Side-chain changes at the interface of a minibinder with CowN

The target was the N(2)-fixation sustaining protein CowN from Campylobacterales, possibly a single domain of it: MNETTDRYVTFANIDCYKYASEVLDGIIEVTTDEKFNNQFWDTFKSKIPQTYRDKNPDEKVLYLVCANVFYIEELFEVSKHERGLEIMKKCEYDCC

The starting design was a helical minibinder of 63 residues: MSIEQRERANELFNRAAAAIRERNPGMSEDEFWEVKKEVREAFTEAMEHNEDELEEILAYFLS

Predicted starting complex, target first:
Amino acid sequence: MNETTDRYVTFANIDCYKYASEVLDGIIEVTTDEKFNNQFWDTFKSKIPQTYRDKNPDEKVLYLVCANVFYIEELFEVSKHERGLEIMKKCEYDCC
Amino acid sequence: MSIEQRERANELFNRAAAAIRERNPGMSEDEFWEVKKEVREAFTEAMEHNEDELEEILAYFLS
Repeated sequence: MNETTDRYVTFANIDCYKYASEVLDGIIEVTTDEKFNNQFWDTFKSKIPQTYRDKNPDEKVLYLVCANVFYIEELFEVSKHERGLEIMKKCEYDCC
Repeated sequence: MSIEQRERANELFNRAAAAIRERNPGMSEDEFWEVKKEVREAFTEAMEHNEDELEEILAYFLS
């Protein structure tokens, strides 16, 4: 058992799949308003893995989010979804 | 703007973000966000004017 580095280990586990799932929650919330929805977001939502809907997000959920940072950040900014911006910022920094 | 141009913008933006982190490994989350926001705003402006400047913008931020 390798525990020689544990004297500095006091941190919350980063649950990247949960962050990505919460980003998807925000995207769906915003794009329910047709003002912010378009063909790009319809296509994006068709790619959302079933694992997200089963509430067991995995690497596919994270990958989808990380591959689309530019448009996700734009969406939350133009819609003024501040919680989505905060979650996306953390997800990108820690997990992408 | 075509689907191909949109995918290119997304790819170039991801490359910019990765390069910023590599050049500045101690950069805080807030600092990273602010620099990346400048890149995003420059990309958005270029695309609104239908300009093919995205690679030039990336090169500027990576210089």

Every structure and outcome described here was computed, and none was measured at the bench.

The site was largely helical. The binder's first helix lay against an aromatic patch formed by target Phe40, Phe70 and Tyr71. Its second helix ran from target Phe70 across the acidic Glu73, Glu77 and Glu92 to Leu85, Lys89 and Tyr93. Each mutant was compared with the parent, meaning the best design at that point.

1. S28T altered a binder loop serine that grazed target Tyr93. The change was predicted to be neutral, and the parent was kept. Threonine made the same marginal contact.

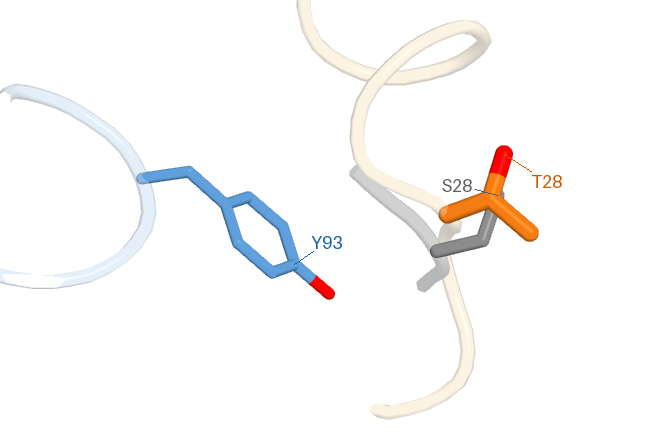
S28T beside target Tyr93, with the old side chain in gray, the new one in orange and the target in blue. In every panel, a dashed line is a polar contact in that particular model; the text counts only contacts that most of the models share.

2. E29W/F43V replaced a glutamate resting on target Lys89 and Tyr93 and a phenylalanine resting on target Phe70. This mutant scored far below the parent and could not be placed reliably on the target. Added bulk at one end of helix 2 or lost aromatic packing at the other may have been responsible.

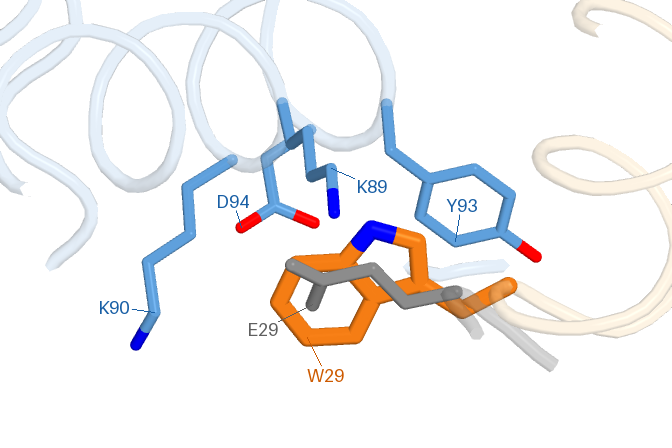
E29W with target Lys89, Lys90, Tyr93 and Asp94.

3. D30A removed a helix 2 aspartate that formed a salt bridge with target Lys89. It was predicted to be tolerated, though it was not retained. Alanine made no lasting contact, suggesting that this ion pair contributed little.

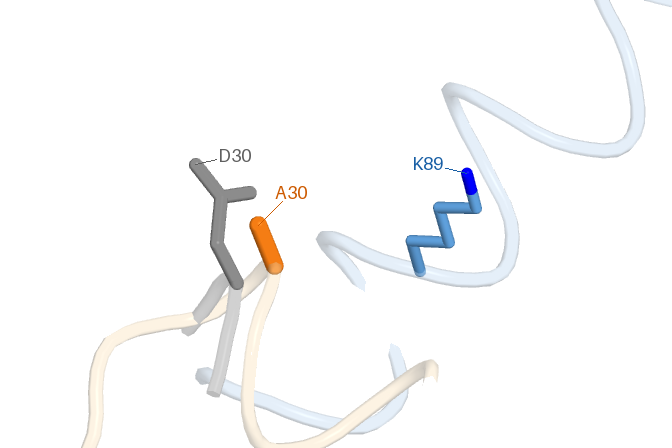
D30A with target Lys89.

4. In A17S/K36E, the original alanine only brushed target Glu92, while the lysine paired with both Glu73 and Glu92. The combination was predicted to be severely damaging. No dependable pose emerged, but repulsion between the new glutamate and these acids is plausible, although the serine may have contributed.

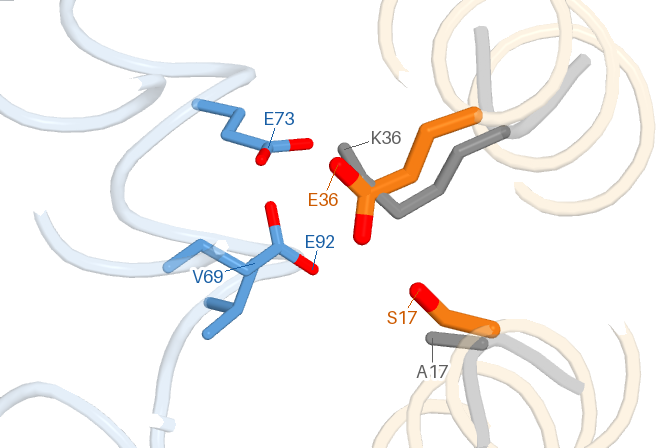
K36E and A17S, overlaid on the parent's pose, with target Val69, Glu73 and Glu92.

5. E53L changed a helix 3 glutamate that had no steady contact with the target. The mutant scored below the parent. Its placement was uncertain, and the contacts offered no explanation.

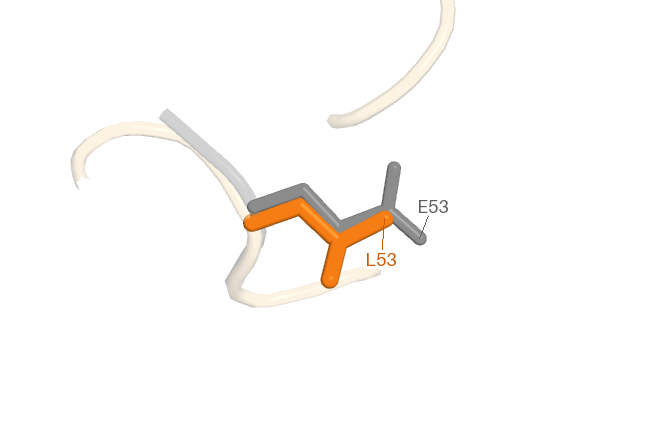
E53L, with no target residue near enough to draw.

6. R6Q/W33S replaced an arginine lying against target Phe40 and Tyr71 and a tryptophan covering target Glu73, Leu85 and Lys89. The pair scored about level with the parent, which stayed in place. Glutamine kept only Tyr71 and serine only Lys89. Either the lost packing mattered little in this background, or the changes offset each other.

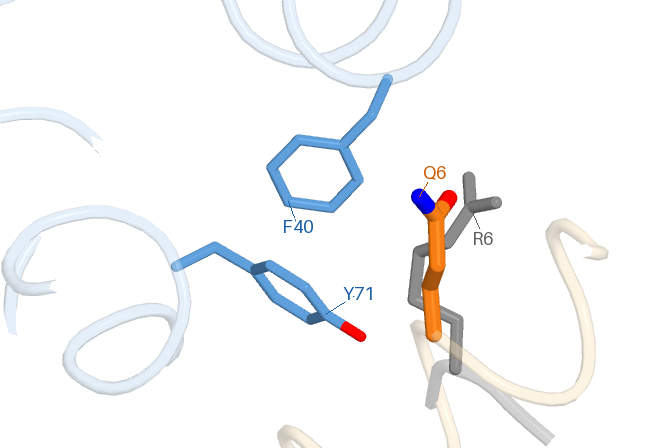
R6Q with target Phe40 and Tyr71.

7. A17R lengthened the helix 1 residue that only just reached target Glu92. It was predicted to be strongly advantageous, and the mutant became the parent. Arginine formed a salt bridge with Glu92, packed against it and target Val69, and hydrogen-bonded to the backbone of target Cys66. Its long, positive side chain probably filled a gap while complementing the acidic surface.

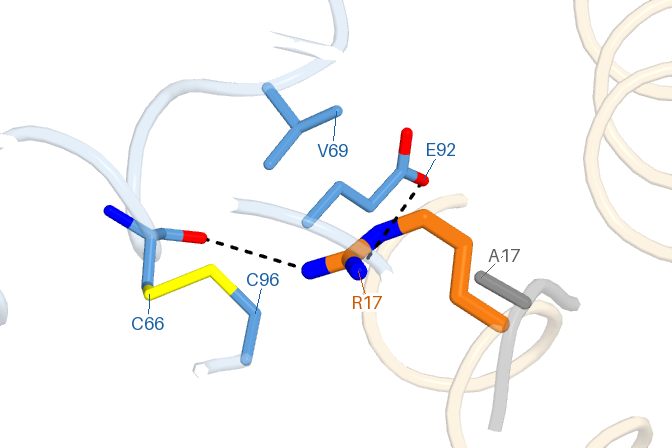
A17R with target Cys66, Val69, Glu92 and Cys96.

8. A9L/R21E changed an alanine set against target Phe70 and an arginine that lay on target Tyr93 and hydrogen-bonded to its backbone. The mutant scored far below the parent. With no reliable pose, crowding by leucine could not be distinguished from loss of the arginine's charge and hydrogen bond.

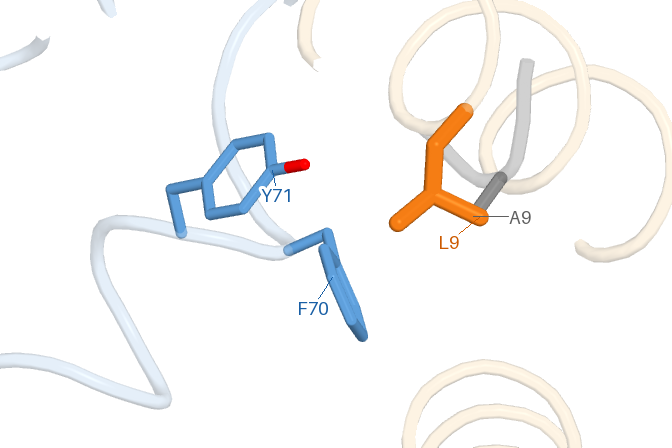
A9L with target Phe70 and Tyr71.

9. R6M/E51P replaced an arginine, now contacting target Tyr71 and Glu74, and a helix 3 glutamate with no stable partner on the target. Scoring far above the parent, this mutant was carried forward. Methionine settled against target Phe40 and Tyr71, while proline stayed off the interface. Binder Ile3 also gained packing on target Gln39 and Phe40, and binder Glu7 paired with target Lys47, although some backbone hydrogen bonds to the target were lost. A flexible hydrophobic residue probably suited the aromatic patch, but the proline's share was not isolated.

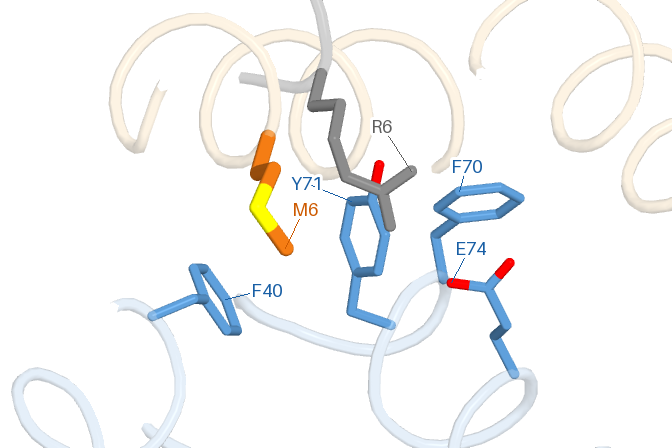
R6M with target Phe40, Phe70, Tyr71 and Glu74.

10. W33K exchanged the tryptophan spanning target Glu73, Leu85 and Lys89 for lysine. The change was predicted to be highly damaging. Lysine touched only Lys89, suggesting that a slender chain, placed beside a like charge, could not replace the broad ring.

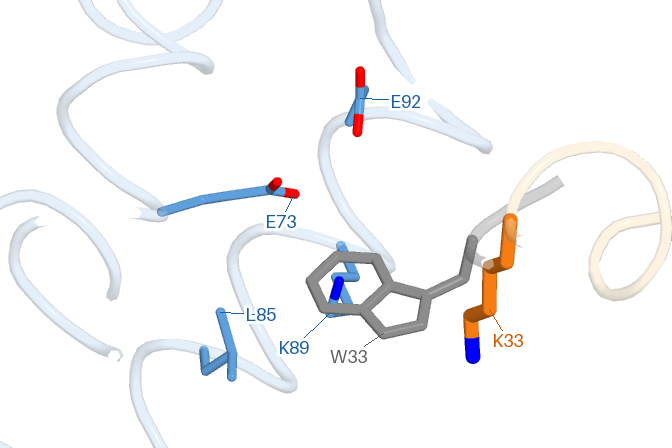
W33K with target Glu73, Leu85, Lys89 and Glu92.

11. W33S put serine in place of the same tryptophan, over target Glu73, Leu85 and Lys89. It scored far below the parent. Serine scarcely reached Lys89, and binder Glu29 lost its packing there too. Since this change had been tolerated alongside R6Q in mutant 6, the ring's value apparently depended on the rest of the interface.

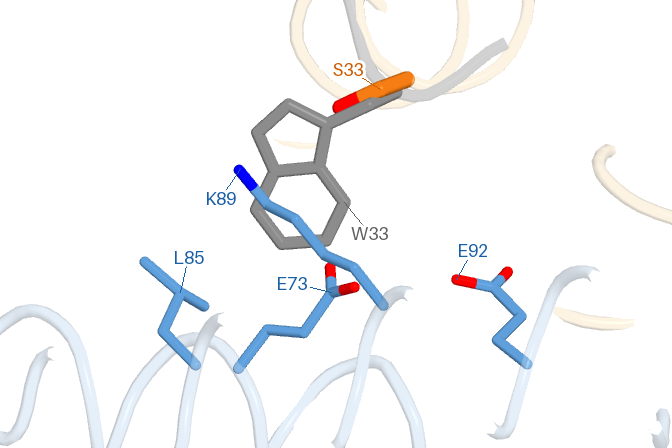
W33S with target Glu73, Leu85, Lys89 and Glu92.

12. F43L substituted an aliphatic side chain for the ring lying against target Phe70. Despite the similar hydrophobicity, it was predicted to be very damaging. Leucine still met Phe70, but binder Ala9 no longer did, and the salt bridge from binder Glu7 to target Lys47 disappeared. The ring's shape may have helped to seat helix 1.

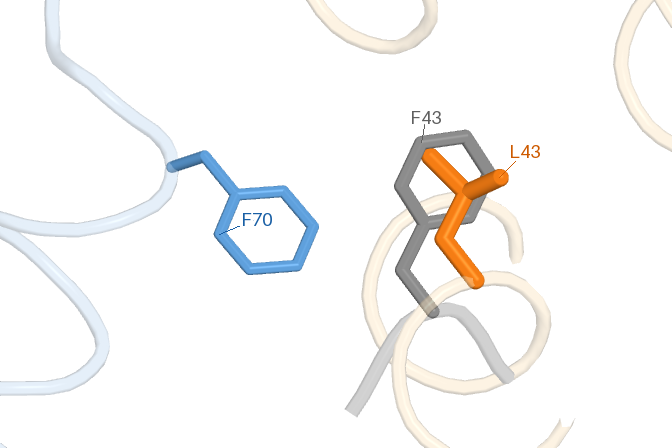
F43L with target Phe70.

13. M6W/R21W introduced tryptophans for the methionine on target Phe40 and Tyr71 and the arginine on target Tyr93. The mutant scored far below the parent. Binder Trp6 kept both partners and added target Phe70, while Trp21 still lay on Tyr93. However, the hydrogen bonds from binder positions 21 and 27 to Tyr93 vanished. That loss or excess bulk at either site may have outweighed the extra packing.

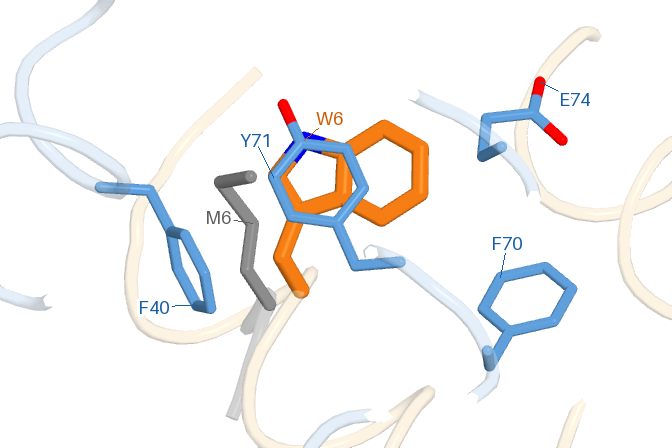
M6W with target Phe40, Phe70, Tyr71 and Glu74.

14. F13V/F32S shortened two phenylalanines, the first contacting target Val69 and Phe70, the second target Glu92 and Tyr93. Together they were predicted to be severely damaging. Valine retained only Phe70 and serine only Tyr93. New salt bridges from binder Arg17 and Arg21 to target Glu73 and Glu92, respectively, apparently could not compensate for the reduced packing.

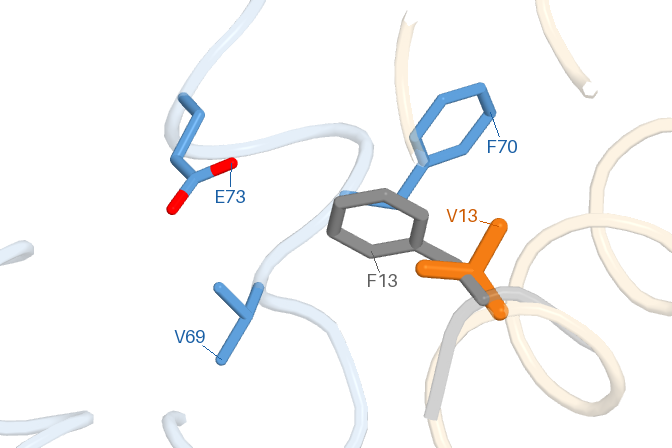
F13V with target Val69, Phe70 and Glu73.

15. M6Q/W33S placed polar residues where methionine met target Phe40 and Tyr71 and tryptophan met target Glu73, Leu85 and Lys89. This pair scored far below the parent. Glutamine held only Tyr71, serine skimmed Lys89, and binder Ile3 left target Phe40. W33S alone had been very damaging in this parent, so the glutamine's effect remained unclear.

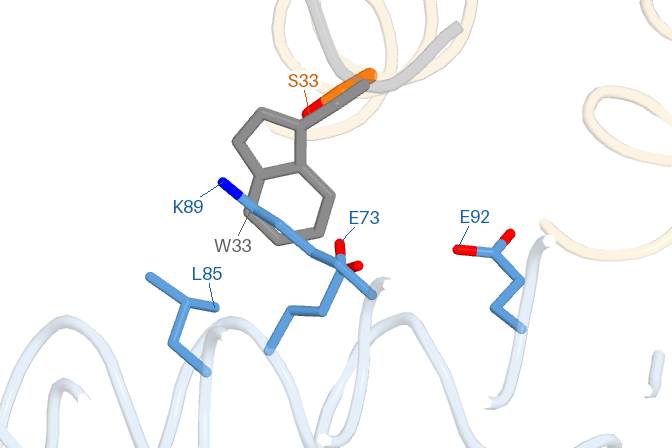
W33S in the double mutant, with target Glu73, Leu85, Lys89 and Glu92.

16. S63Q altered the binder's C-terminal serine, which had no persistent target contact. The mutant scored about the same as the parent and was not adopted. Glutamine likewise stayed clear of the interface.

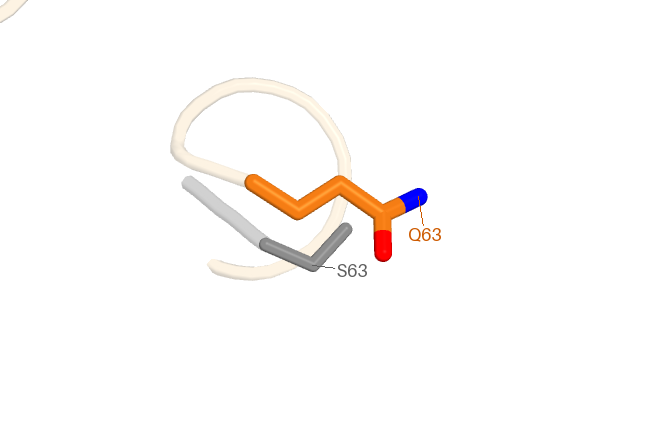
S63Q, with no target residue close enough to show.

17. M6Q/W33Y changed the methionine on target Phe40 and Tyr71 and put a smaller ring over target Glu73, Leu85 and Lys89. It was predicted to be strongly damaging. Both new residues kept those partners, and tyrosine added a hydrogen bond to target Glu77. Yet binder Ile3 lost target Gln39 and Phe40, and binder Glu7 lost target Lys47. Loosening at the start of helix 1 was a possible cause, though neither change was tested alone.

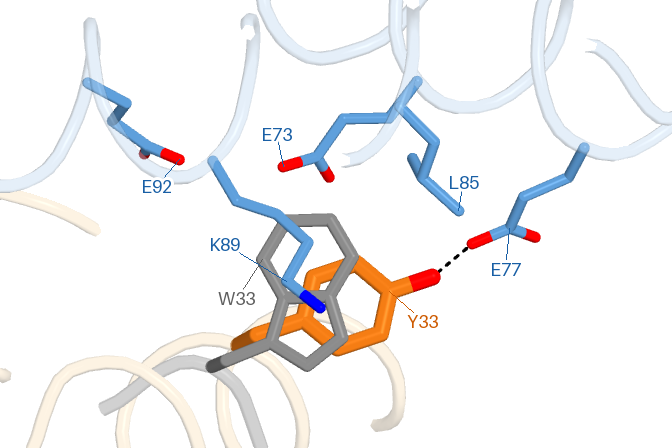
W33Y with target Glu73, Glu77, Leu85, Lys89 and Glu92.

18. M27L replaced a loop methionine linked to target Tyr93 by a backbone hydrogen bond. The change was predicted to be tolerated, without displacing the parent. Leucine preserved the bond, as expected of a main-chain interaction.

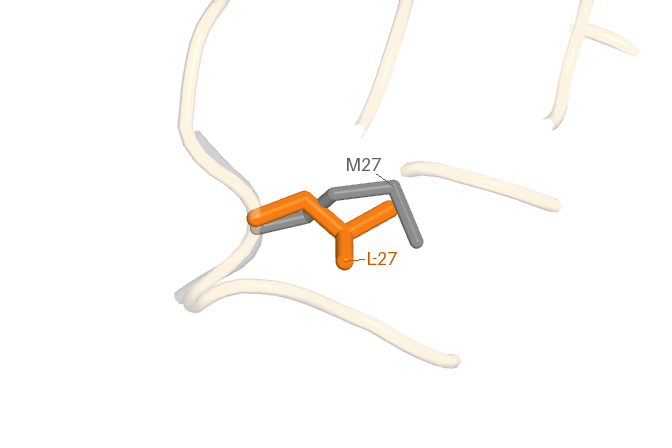
M27L, with no target residue within drawing range.

19. M1R/R21S changed the N-terminal methionine, in glancing contact with target Tyr71, and the arginine that packed against and hydrogen-bonded to target Tyr93. The mutant scored below the parent. The new arginine only brushed target Tyr71 and Glu74, serine made no steady contact, and binder Met27 lost its bond to Tyr93. Disengagement from Tyr93 seemed the likelier cause, though it was not isolated.

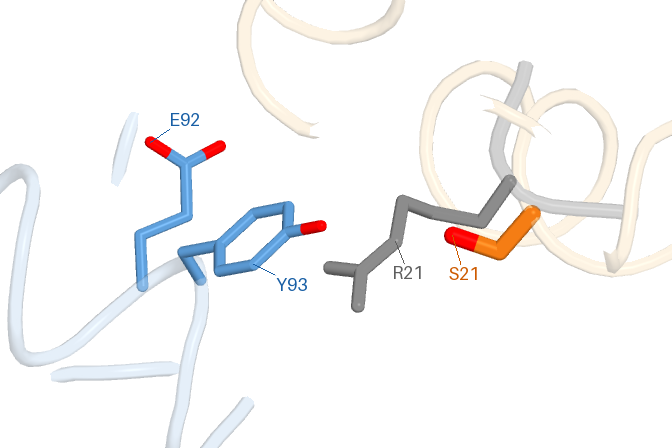
R21S with target Glu92 and Tyr93.

The best design overall was mutant 9, which carried R6M/A17R/E51P and scored far above the starting design, with a confidently predicted interface: MSIEQMERANELFNRARAAIRERNPGMSEDEFWEVKKEVREAFTEAMEHNPDELEEILAYFLS

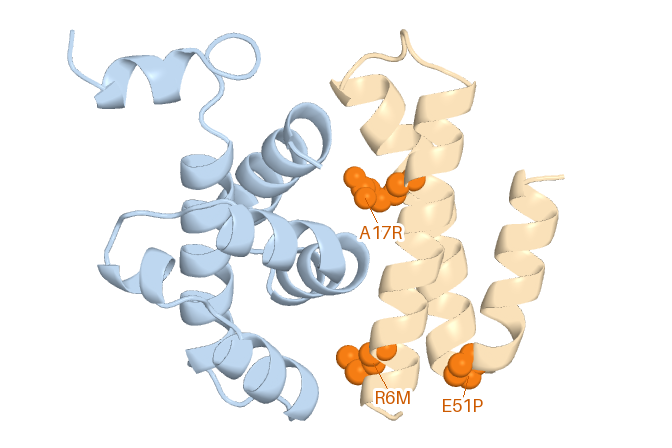
The final complex, with the target in pale blue, the binder in pale orange and the side chains changed from the start as orange spheres.

Taken together, the predictions favored hydrophobic packing on CowN's aromatic patch and positive charge facing its glutamates. The clearest gain came from arginine at binder position 17, reaching target Glu92 and Val69. Binder Lys36 and Arg40 completed the charge pairing with target Glu73, Glu77 and Glu92. At target Phe40 and Tyr71, the favored design offered a flexible, nonpolar methionine at position 6, flanked by binder Ile3, although that methionine arrived together with Pro51.

Single changes supported large aromatic rings at two binder positions in this design: Trp33 over target Glu73, Leu85 and Lys89, and Phe43 against target Phe70. Paired changes argued less directly for keeping the binder's aromatic Phe13 and Phe32, its small Ala9, and Arg21 as a hydrogen-bond donor to target Tyr93. The predictions disfavored mutants that shrank these rings or put acids at positions 21 or 36, as well as leucine at position 53, while binder positions 27, 28, 30 and 63 tolerated the changes tried.